Engineer: The target is a DUF6916 family protein from Methylovulum miyakonense: MLDTVCAQNFNPHIGKACRLSHPDGLSFDLVIDSVTETPKLQRPQDIRTPFSVLLTGDLTASFHLGTFTIEVDGATFLSDVYIERVAPPWGLEPDKAFYQIIFN

The starting binder is a nanobody, numbered sequentially along its chain: QVQLVESGGGSVQAGGSLRLSCAASGQTSSLKLFGWFRQAPGKEREGVAALLPRFGSKYYADSVKGRFTVSLDNAKNTVYLQMNSLKPEDTALYYCAASKSDLMTEDFASDFDYWGQGTQVTVSA

Structure prediction before any mutation:
């Protein structure tokens, strides 16, 4: 379930390629770049720490937004994930497409 | 089939505000994505904003971020575009669009199944 996913679930996949599959039949290959927590009072058994995931992709095969199934290492990692394109973060290469997932 | 009807366009001085409305009717339960597009004279049509109702997620073109807000009233099947701090370069014919898919690719217009007739927005210096 997406509401139980935490930053730790992404940690082993940082730096890995992933495949985003859309129900329309299109897919996109991205790299999981980083995970950033936005900490608040933490009670792991009650509420996860909010976090975001940054992904990068090729400018020539890009999208602006959609809801995808994410595969890593040939296996489904997460389903029904909303992913949107964002402006390049300050200090990162502007010749890549950047995408974000937000987990509140 | 779905019908989209825009309203709320008009003339305003720079710095002013306008609120566009897009009323959707027909088989609206199949719609997953709403978008606002605009086309200025002599320019290609461009995406302005989009909304995915299921997640409440919103997209904005860089040129309008912080100034425009898209929203949806589910009960009225009406999508709004609140345009603040308007500039002369915002002058364009604004279109509402909707899709049965929640995927928006780089070829924005081809991702949308249904289109309104457009409403003119004119911003004077």
């Amino acid at each position: 379930m997406l509401d139980t996913v935490c930053a730790q679930n992404f940690n082993p996949h940082i730096g890995k390629a992933c495949r985003l599959s859309h129900p329309d039949g299109l897919s996109f290959d991205l790299v999981i770049d980083s995970v950033t927590e936005t900490p608040k009072l933490q009670r792991p058994q009650d509420i996860r720490t909010p976090f975001s995931v940054l992904l990068t992709g090729d400018l020539t095969a890009s999208f602006h937004l959609g809801t995808f199934t994410i595969e890593v290492d040939g296996a489904t990692f997460l389903s029904d994930v909303y992913i949107e394109r964002v402006a390049p973060p300050w200090g990162l290469e502007p010749d890549k497409a950047f995408y974000q997932i937000i987990f509140n | 089939q779905v019908q989209l009807v825009e309203s709320g366009g008009g003339s305003v001085q720079a710095g002013g505000s306008l609120r566009l409305s897009c009323a959707a009717s027909g088989q609206t339960s199949s719609l997953k994505l709403f978008g606002w597009f605009r086309q200025a004279p002599g320019k290609e049509r461009e995406g302005v904003a989009a909304l995915l109702p299921r997640f409440g997620s919103k997209y904005y073109a860089d040129s309008v971020k912080g100034r425009f807000t898209v929203s949806l009233d589910n009960a009225k099947n009406t999508v709004y575009l609140q345009m603040n701090s308007l500039k002369p370069e915002d002058t364009a014919l604004y279109y509402c669009a909707a899709s049965k898919s929640d995927l928006m690719t780089e070829d924005f217009a081809s991702d949308f199944d249904y289109w309104g007739q457009g409403t003119q927005v004119t911003v004077s210096a």

Analyst: All structures and binding outcomes here are computed predictions, not measurements.

Engineer: Does the substitution E106D, in the binder's CDR3, weaken its hold on the target?

Analyst: No, the predicted hold is about the same. Glutamate hydrogen-bonds to target S62 and H64 and forms a salt bridge with R85. The shorter aspartate loses that bridge but still bonds to H64 and, backbone to backbone, to S62, so the bridge looks dispensable. The starting design remains the incumbent, the best so far.

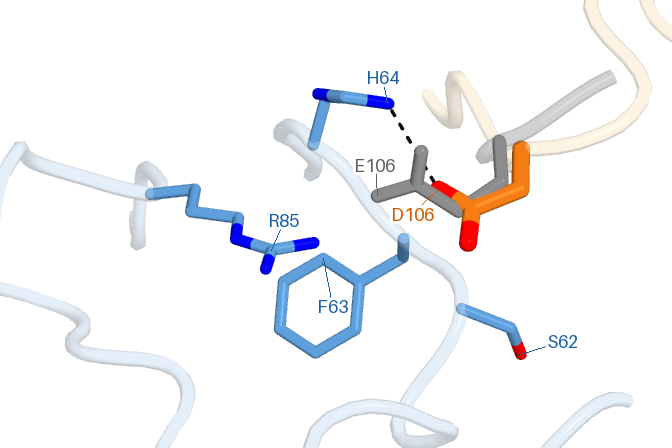
E106D beside target S62, H64 and R85, with the old side chain gray, the new one orange and target residues blue. Dashes in these pictures mark polar contacts in a single prediction; a bond that most other predictions lack is treated as absent in the text.

Engineer: Does binding go down after L103V, also in CDR3?

Analyst: Yes, predicted binding drops. Leucine nestles among target H22, L26, F28 and F68, a largely hydrophobic patch on the strands. Valine no longer reaches F28, and probably fills the space less well. Binder D102 also shifts, trading packing against target T67 for a backbone hydrogen bond. Leucine stays.

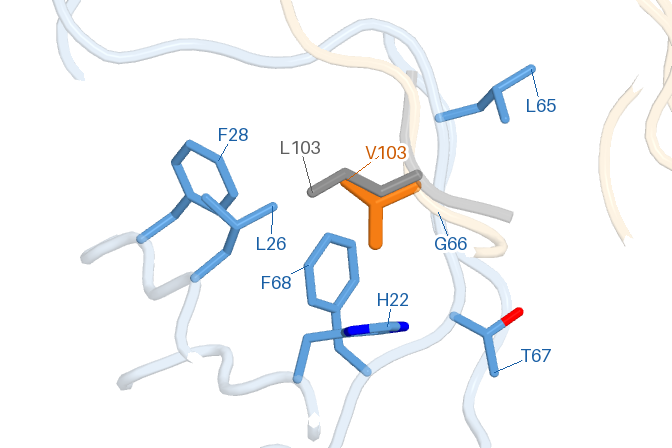
L103V among target H22, L26, F28 and F68.

Engineer: Is binding gained or reduced with L52W in CDR2, plus L103G and F108V in CDR3?

Analyst: Sharply reduced in the prediction, with no reliable pose. In the incumbent, L52 touches target L65 and Y82, and F108 touches H64. Glycine strips away the side chain that fills the hydrophobic patch, a plausible cause, but the other substitutions could contribute. None is kept.

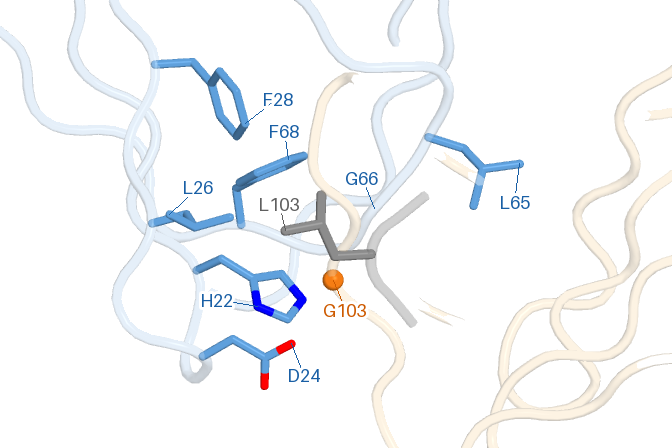
L103G laid onto the earlier design's pose, near target L26, F28 and F68.

Engineer: Is binding impaired by S57G in CDR2 together with M104L in CDR3?

Analyst: Yes, severely: the prediction cannot settle on a complex. Binder S57 normally rests against target Y82, while M104 lies along H64 and L65 and forms backbone hydrogen bonds with them. This candidate cannot tell us which change is responsible, and the incumbent stands.

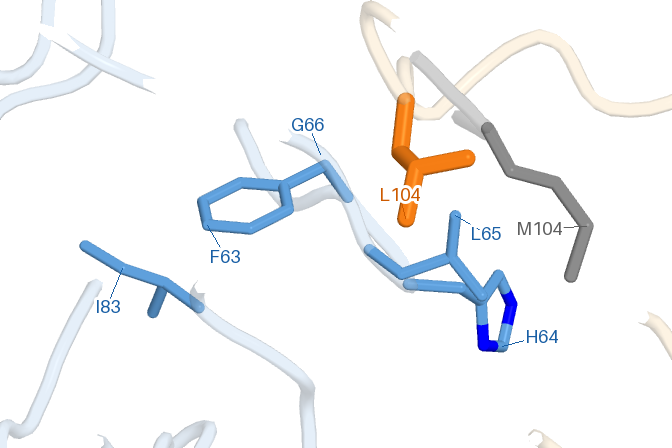
M104L laid onto the earlier design's pose, beside target H64 and L65.

Engineer: Do D102S, M104F and E106Y, all in CDR3, loosen the hold?

Analyst: Yes, the predicted hold is far weaker and the placement uncertain, so all are dropped. Binder D102 hydrogen-bonds to target H22 and T67, which the shorter, uncharged serine may not manage. The new aromatic rings might also crowd the area around target H64.

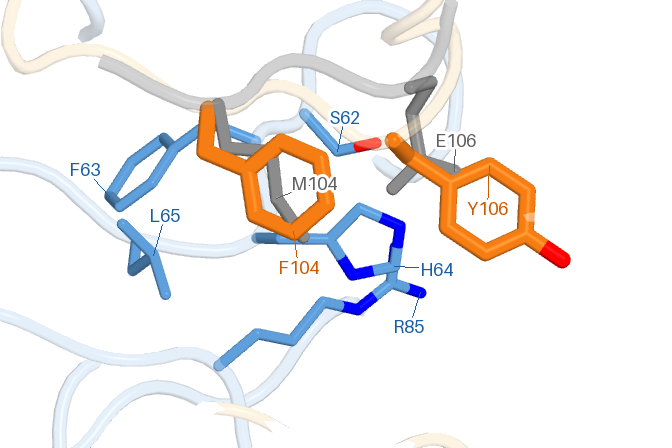
M104F and E106Y near target S62, H64, L65 and R85.

Engineer: Does binding fall after F55W in CDR2?

Analyst: No, it is predicted to rise. Phenylalanine lies against target T67 and Y82. Tryptophan keeps those contacts and adds a hydrogen bond to T67, which its indole NH allows, while binder D102 gains contact with target G66. A larger ring with a donor seems to suit this partly polar surface. This candidate becomes the incumbent.

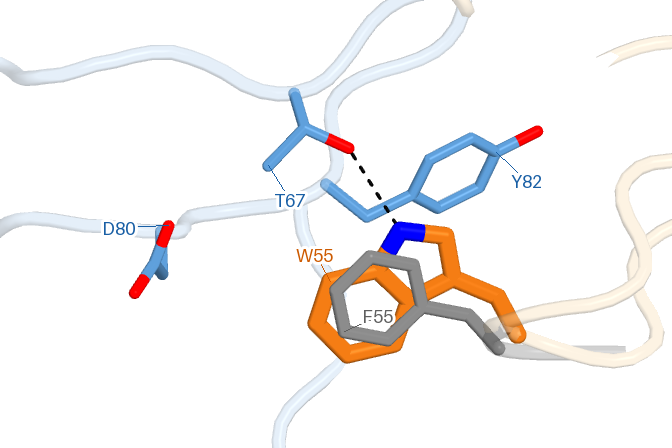
F55W beside target T67 and Y82.

Engineer: Do L52V and W55L, both in CDR2, gain binding or lose it?

Analyst: They lose it, by the prediction. Valine only grazes target L65 and Y82, where leucine sat snugly. Leucine at 55 keeps Y82 but gives up both the packing and the hydrogen bond with T67. Either loss could matter, and neither substitution is kept.

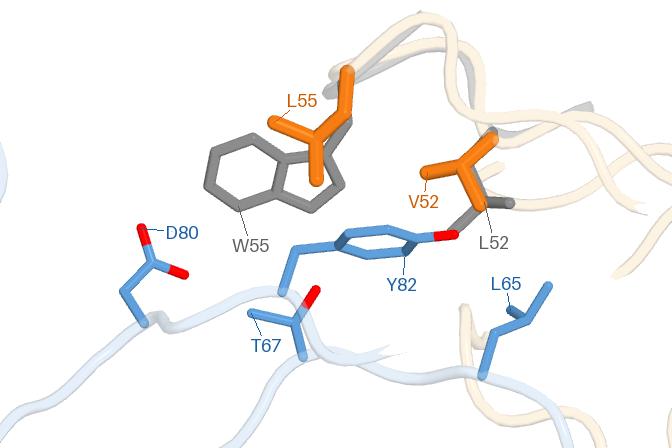
L52V and W55L near target L65, T67 and Y82.

Engineer: Is binding impaired by M104L with A109P in CDR3?

Analyst: Not at all; predicted binding is enhanced, and both join the incumbent. Leucine keeps methionine's backbone bonds and packing with target H64 and L65. Position 109 has no lasting target contact as either residue. Proline might stiffen the loop, or leucine fit better, but the contacts don't explain the gain.

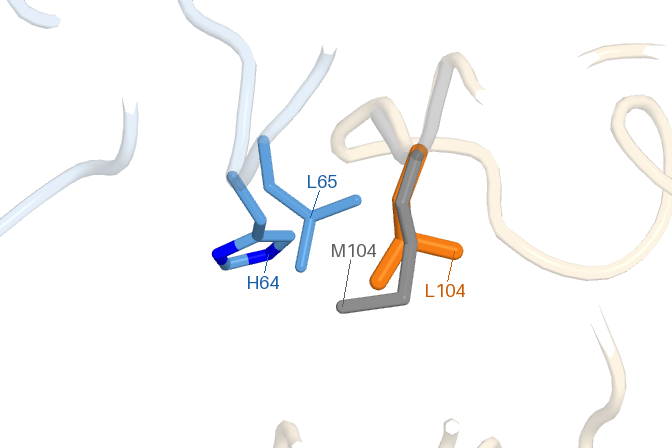
M104L against target H64 and L65.

Engineer: Does S57G on its own weaken the hold?

Analyst: Yes, the predicted hold weakens drastically, leaving no trustworthy pose. In this incumbent, binder S57 both touches and hydrogen-bonds to target Y82. Glycine removes that side chain and adds flexibility, which CDR2 apparently cannot absorb with its present neighbours. That may also explain the earlier result with M104L. Serine stays.

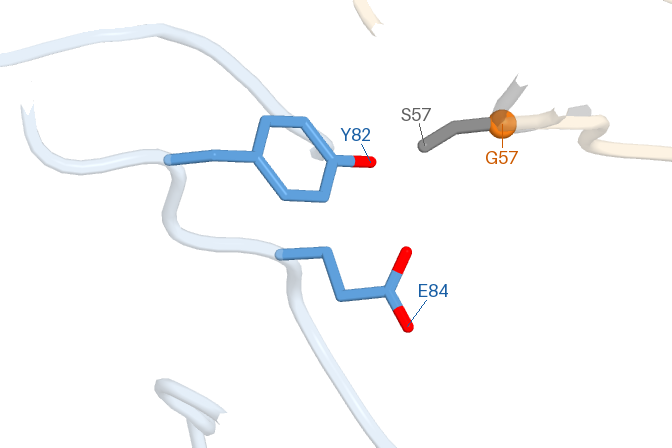
S57G laid onto the earlier design's pose, near target Y82 and E84.

Engineer: Does binding go down with Y59I in CDR2, plus D102Y and L103A in CDR3?

Analyst: Yes, steeply in the prediction, and no convincing complex emerges. In the incumbent, Y59 touches target H64, D102 bonds to H22 and T67, and L103 fills the hydrophobic patch, now including F63. Disturbing neighbouring polar and hydrophobic anchors is probably too much, though the blame can't be divided. All are discarded.

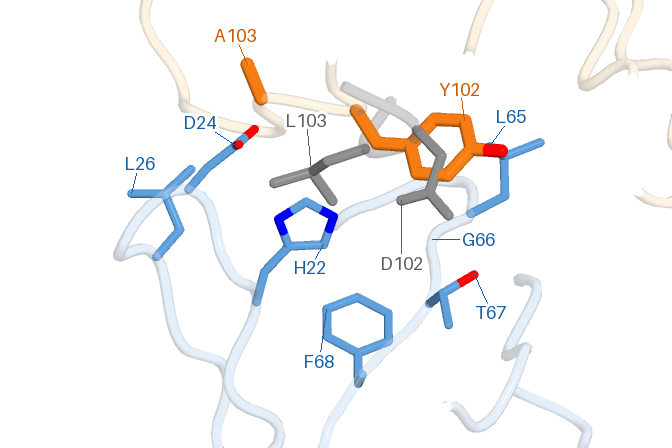
D102Y and L103A laid onto the earlier design's pose, near target H22, L26, T67 and F68.

Engineer: Is binding gained or reduced with W55Y in CDR2 and T105V in CDR3?

Analyst: Reduced, as modelled, so the incumbent stays. Tyrosine keeps target Y82 but loses the hydrogen bond to T67. Valine, like threonine, only brushes the target. Binder Y59 gains a bond to H64, but CDR2 otherwise loosens: binder L52 leaves L65, S57 stops packing against Y82, and R54 loses its salt bridge with D80.

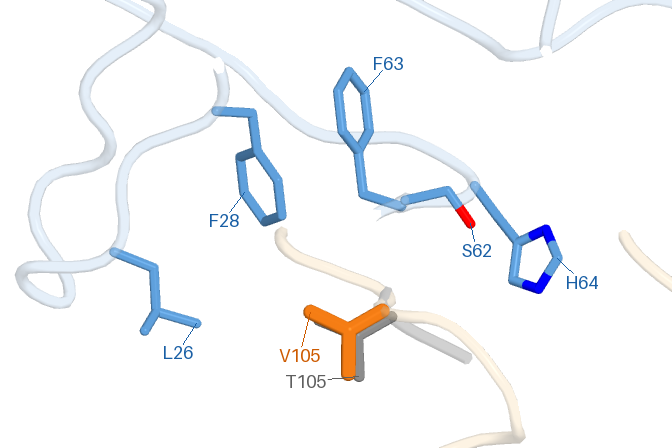
T105V near target L26, F28, S62, F63 and H64.

Engineer: Do S101P and L103I in CDR3 impair binding?

Analyst: Yes, predicted binding is badly impaired, with no dependable pose. Binder S101 hydrogen-bonds to D24 in a target loop; proline has no donor and constrains the backbone. Isoleucine branches nearer the backbone than leucine and may fit the patch poorly. Neither is isolated, and neither is kept.

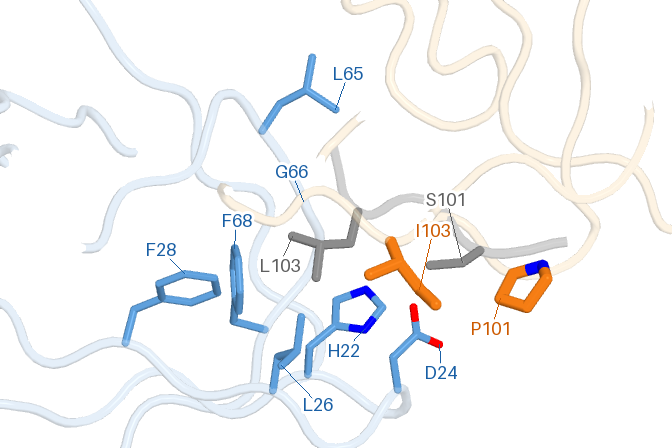
S101P and L103I laid onto the earlier design's pose, near target D24, L26, F28 and F68.

Engineer: Is the hold reduced by S57T in CDR2 with E106L in CDR3?

Analyst: Yes, the computed hold is reduced. Threonine preserves serine's contacts with target Y82. Leucine lies against S62, F63 and H64 and bonds to S62 through its backbone, but loses the H64 hydrogen bond and R85 salt bridge. Binder F108 also leaves H64, while Y59 gains a bond to it. The cause is unresolved, and the incumbent stands.

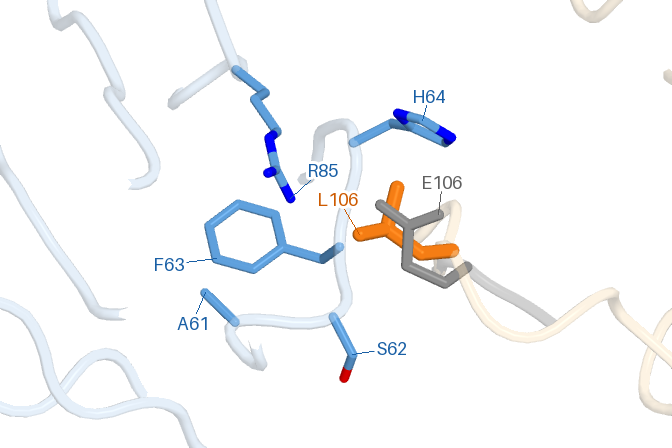
E106L beside target S62, F63, H64 and R85.

Engineer: Does binding go down after L52S, W55Y and S57G together in CDR2?

Analyst: No, it goes up in the prediction, and all three enter the incumbent. Y55 stays against target Y82 without the T67 bond, S52 and G57 barely reach the target, and binder R54 loses its bridge to D80. These thinner contacts don't explain the gain. W55Y and S57G each appeared in weaker candidates, so the residues probably act jointly, perhaps by reshaping the loop.

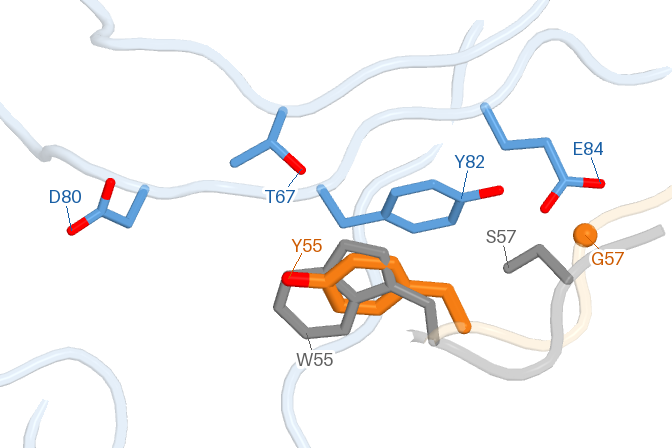
W55Y and S57G near target T67, D80, Y82 and E84.

Engineer: Is binding gained or reduced with D102S and L104P in CDR3?

Analyst: Greatly reduced in the prediction, which finds no clear pose. Serine puts aspartate's bonds to target H22 and T67 at risk. Proline lacks a backbone NH, so it probably disrupts the pairing of position 104 with target H64 and L65. Either might suffice, and both are dropped.

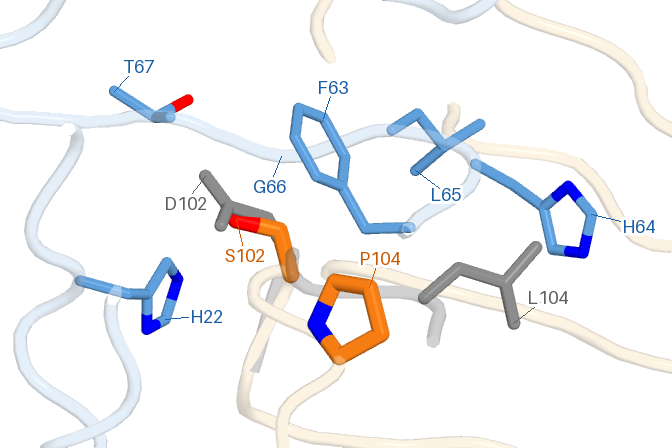
D102S and L104P laid onto the earlier design's pose, near target H22, H64, L65 and T67.

Engineer: Is binding impaired by S99K and T105V in CDR3?

Analyst: No, predicted binding is roughly preserved. Position 99 makes no steady contact as serine or lysine. Valine skims target L26, F28, F63 and H64 as threonine does, and now S62 too, while binder E106 gains a backbone bond to S62. With no clear advantage, the incumbent is unchanged.

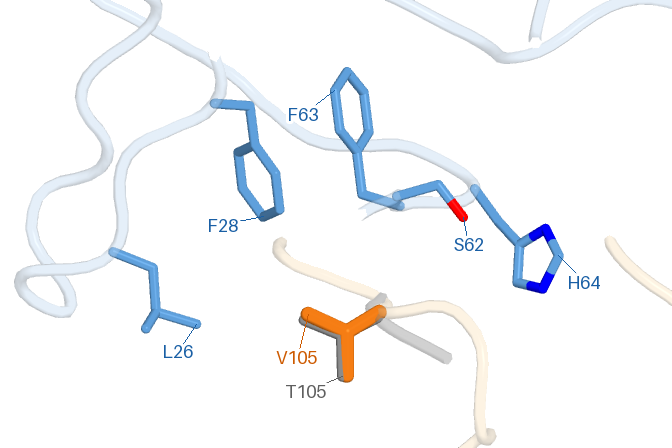
T105V beside target L26, F28, S62, F63 and H64.

Engineer: Does T105V with D107L, also in CDR3, weaken the hold?

Analyst: No, the predicted hold becomes firmer, and both are carried forward. Valine again touches only lightly, and position 107 has no steady contact before or after. Binder E106 even loses its hydrogen bonds to target S62 and H64 and its bridge to R85. The contacts don't account for the gain; the previous candidate hints at D107L without isolating it.

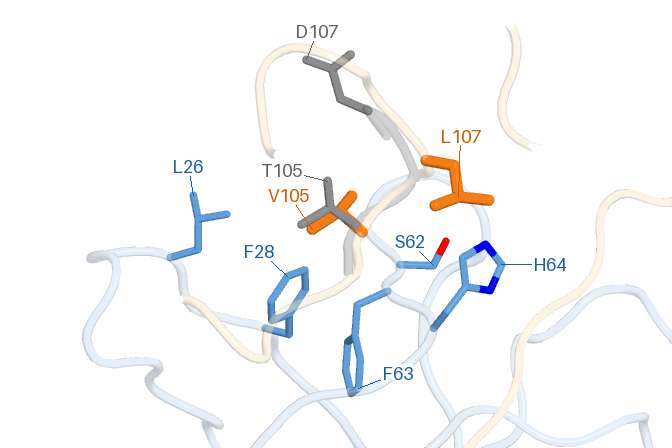
T105V and D107L, shown with target L26, F28, S62, F63 and H64.

Engineer: Does binding drop after Y55R in CDR2 and S101N in CDR3?

Analyst: Yes, it is predicted to drop, so neither is kept. Arginine still lies against target Y82, asparagine keeps the D24 bond and adds one to H22, and binder L103 picks up F28 and F63. Extra contacts thus don't guarantee improvement. A flexible, charged side chain may suit Y82 less than a ring does, but that is inference.

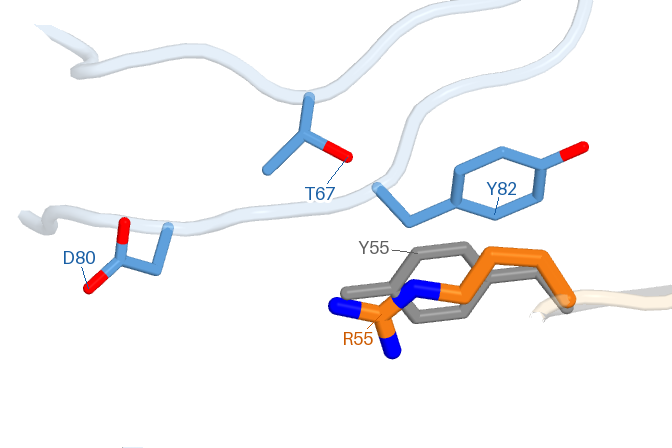
Y55R near target T67, D80 and Y82.

Engineer: Is binding gained or reduced with G57W in CDR2 and L103A in CDR3?

Analyst: Heavily reduced, as predicted, with no credible placement. Glycine sits just at the edge of target L65, Y82 and E84, where tryptophan may not fit. Alanine is probably too short to replace leucine against H22, L26 and F68. The incumbent stays.

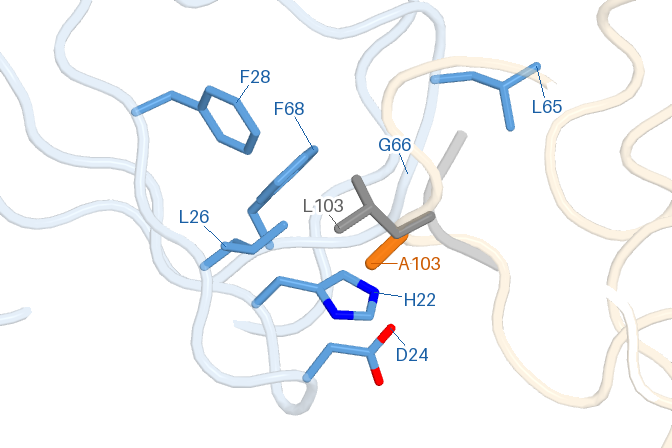
L103A laid onto the earlier design's pose, near target H22, L26 and F68.

Engineer: Which design is best overall?

Analyst: The one carrying L52S, F55Y, S57G, M104L, T105V, D107L and A109P. It has a confidently modelled interface and far better predicted binding than the start. Its sequence is: QVQLVESGGGSVQAGGSLRLSCAASGQTSSLKLFGWFRQAPGKEREGVAALSPRYGGKYYADSVKGRFTVSLDNAKNTVYLQMNSLKPEDTALYYCAASKSDLLVELFPSDFDYWGQGTQVTVSA

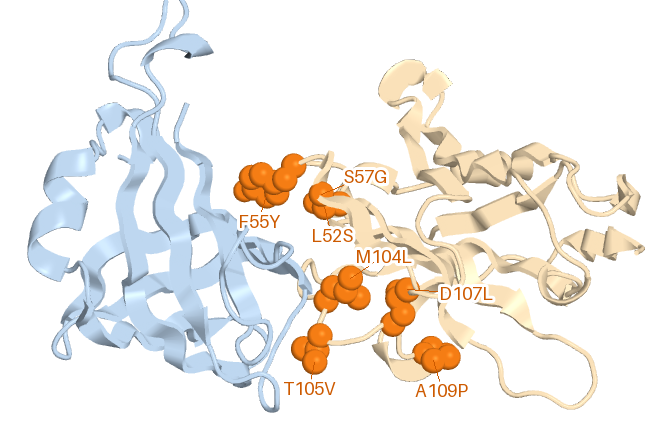
The final complex, with the target pale blue, the binder pale orange and side chains that differ from the start as orange spheres.

Engineer: What does this target want from a binder?

Analyst: The predictions favor an interface carried by CDR3 positions 101 to 104. That means a small hydrogen-bonding residue at 101 for target D24, aspartate at 102 for H22 and T67, and leucine at 103 for the patch around L26 and F68. At 104 they favor a nonpolar residue such as leucine, with its backbone free to pair with H64 and L65. CDR2 supports this with an aromatic at 55 against target Y82 and a tyrosine at 59 against H64.

Avoid shrinking or replacing L103, changing D102, or putting proline at 101 or 104: every such candidate fares worse, though most carry other substitutions too. The salt bridges to target D80 and R85 appear expendable. Treat binder positions 52, 55 and 57 as a set, since glycine at 57 is favored only alongside S52 and Y55.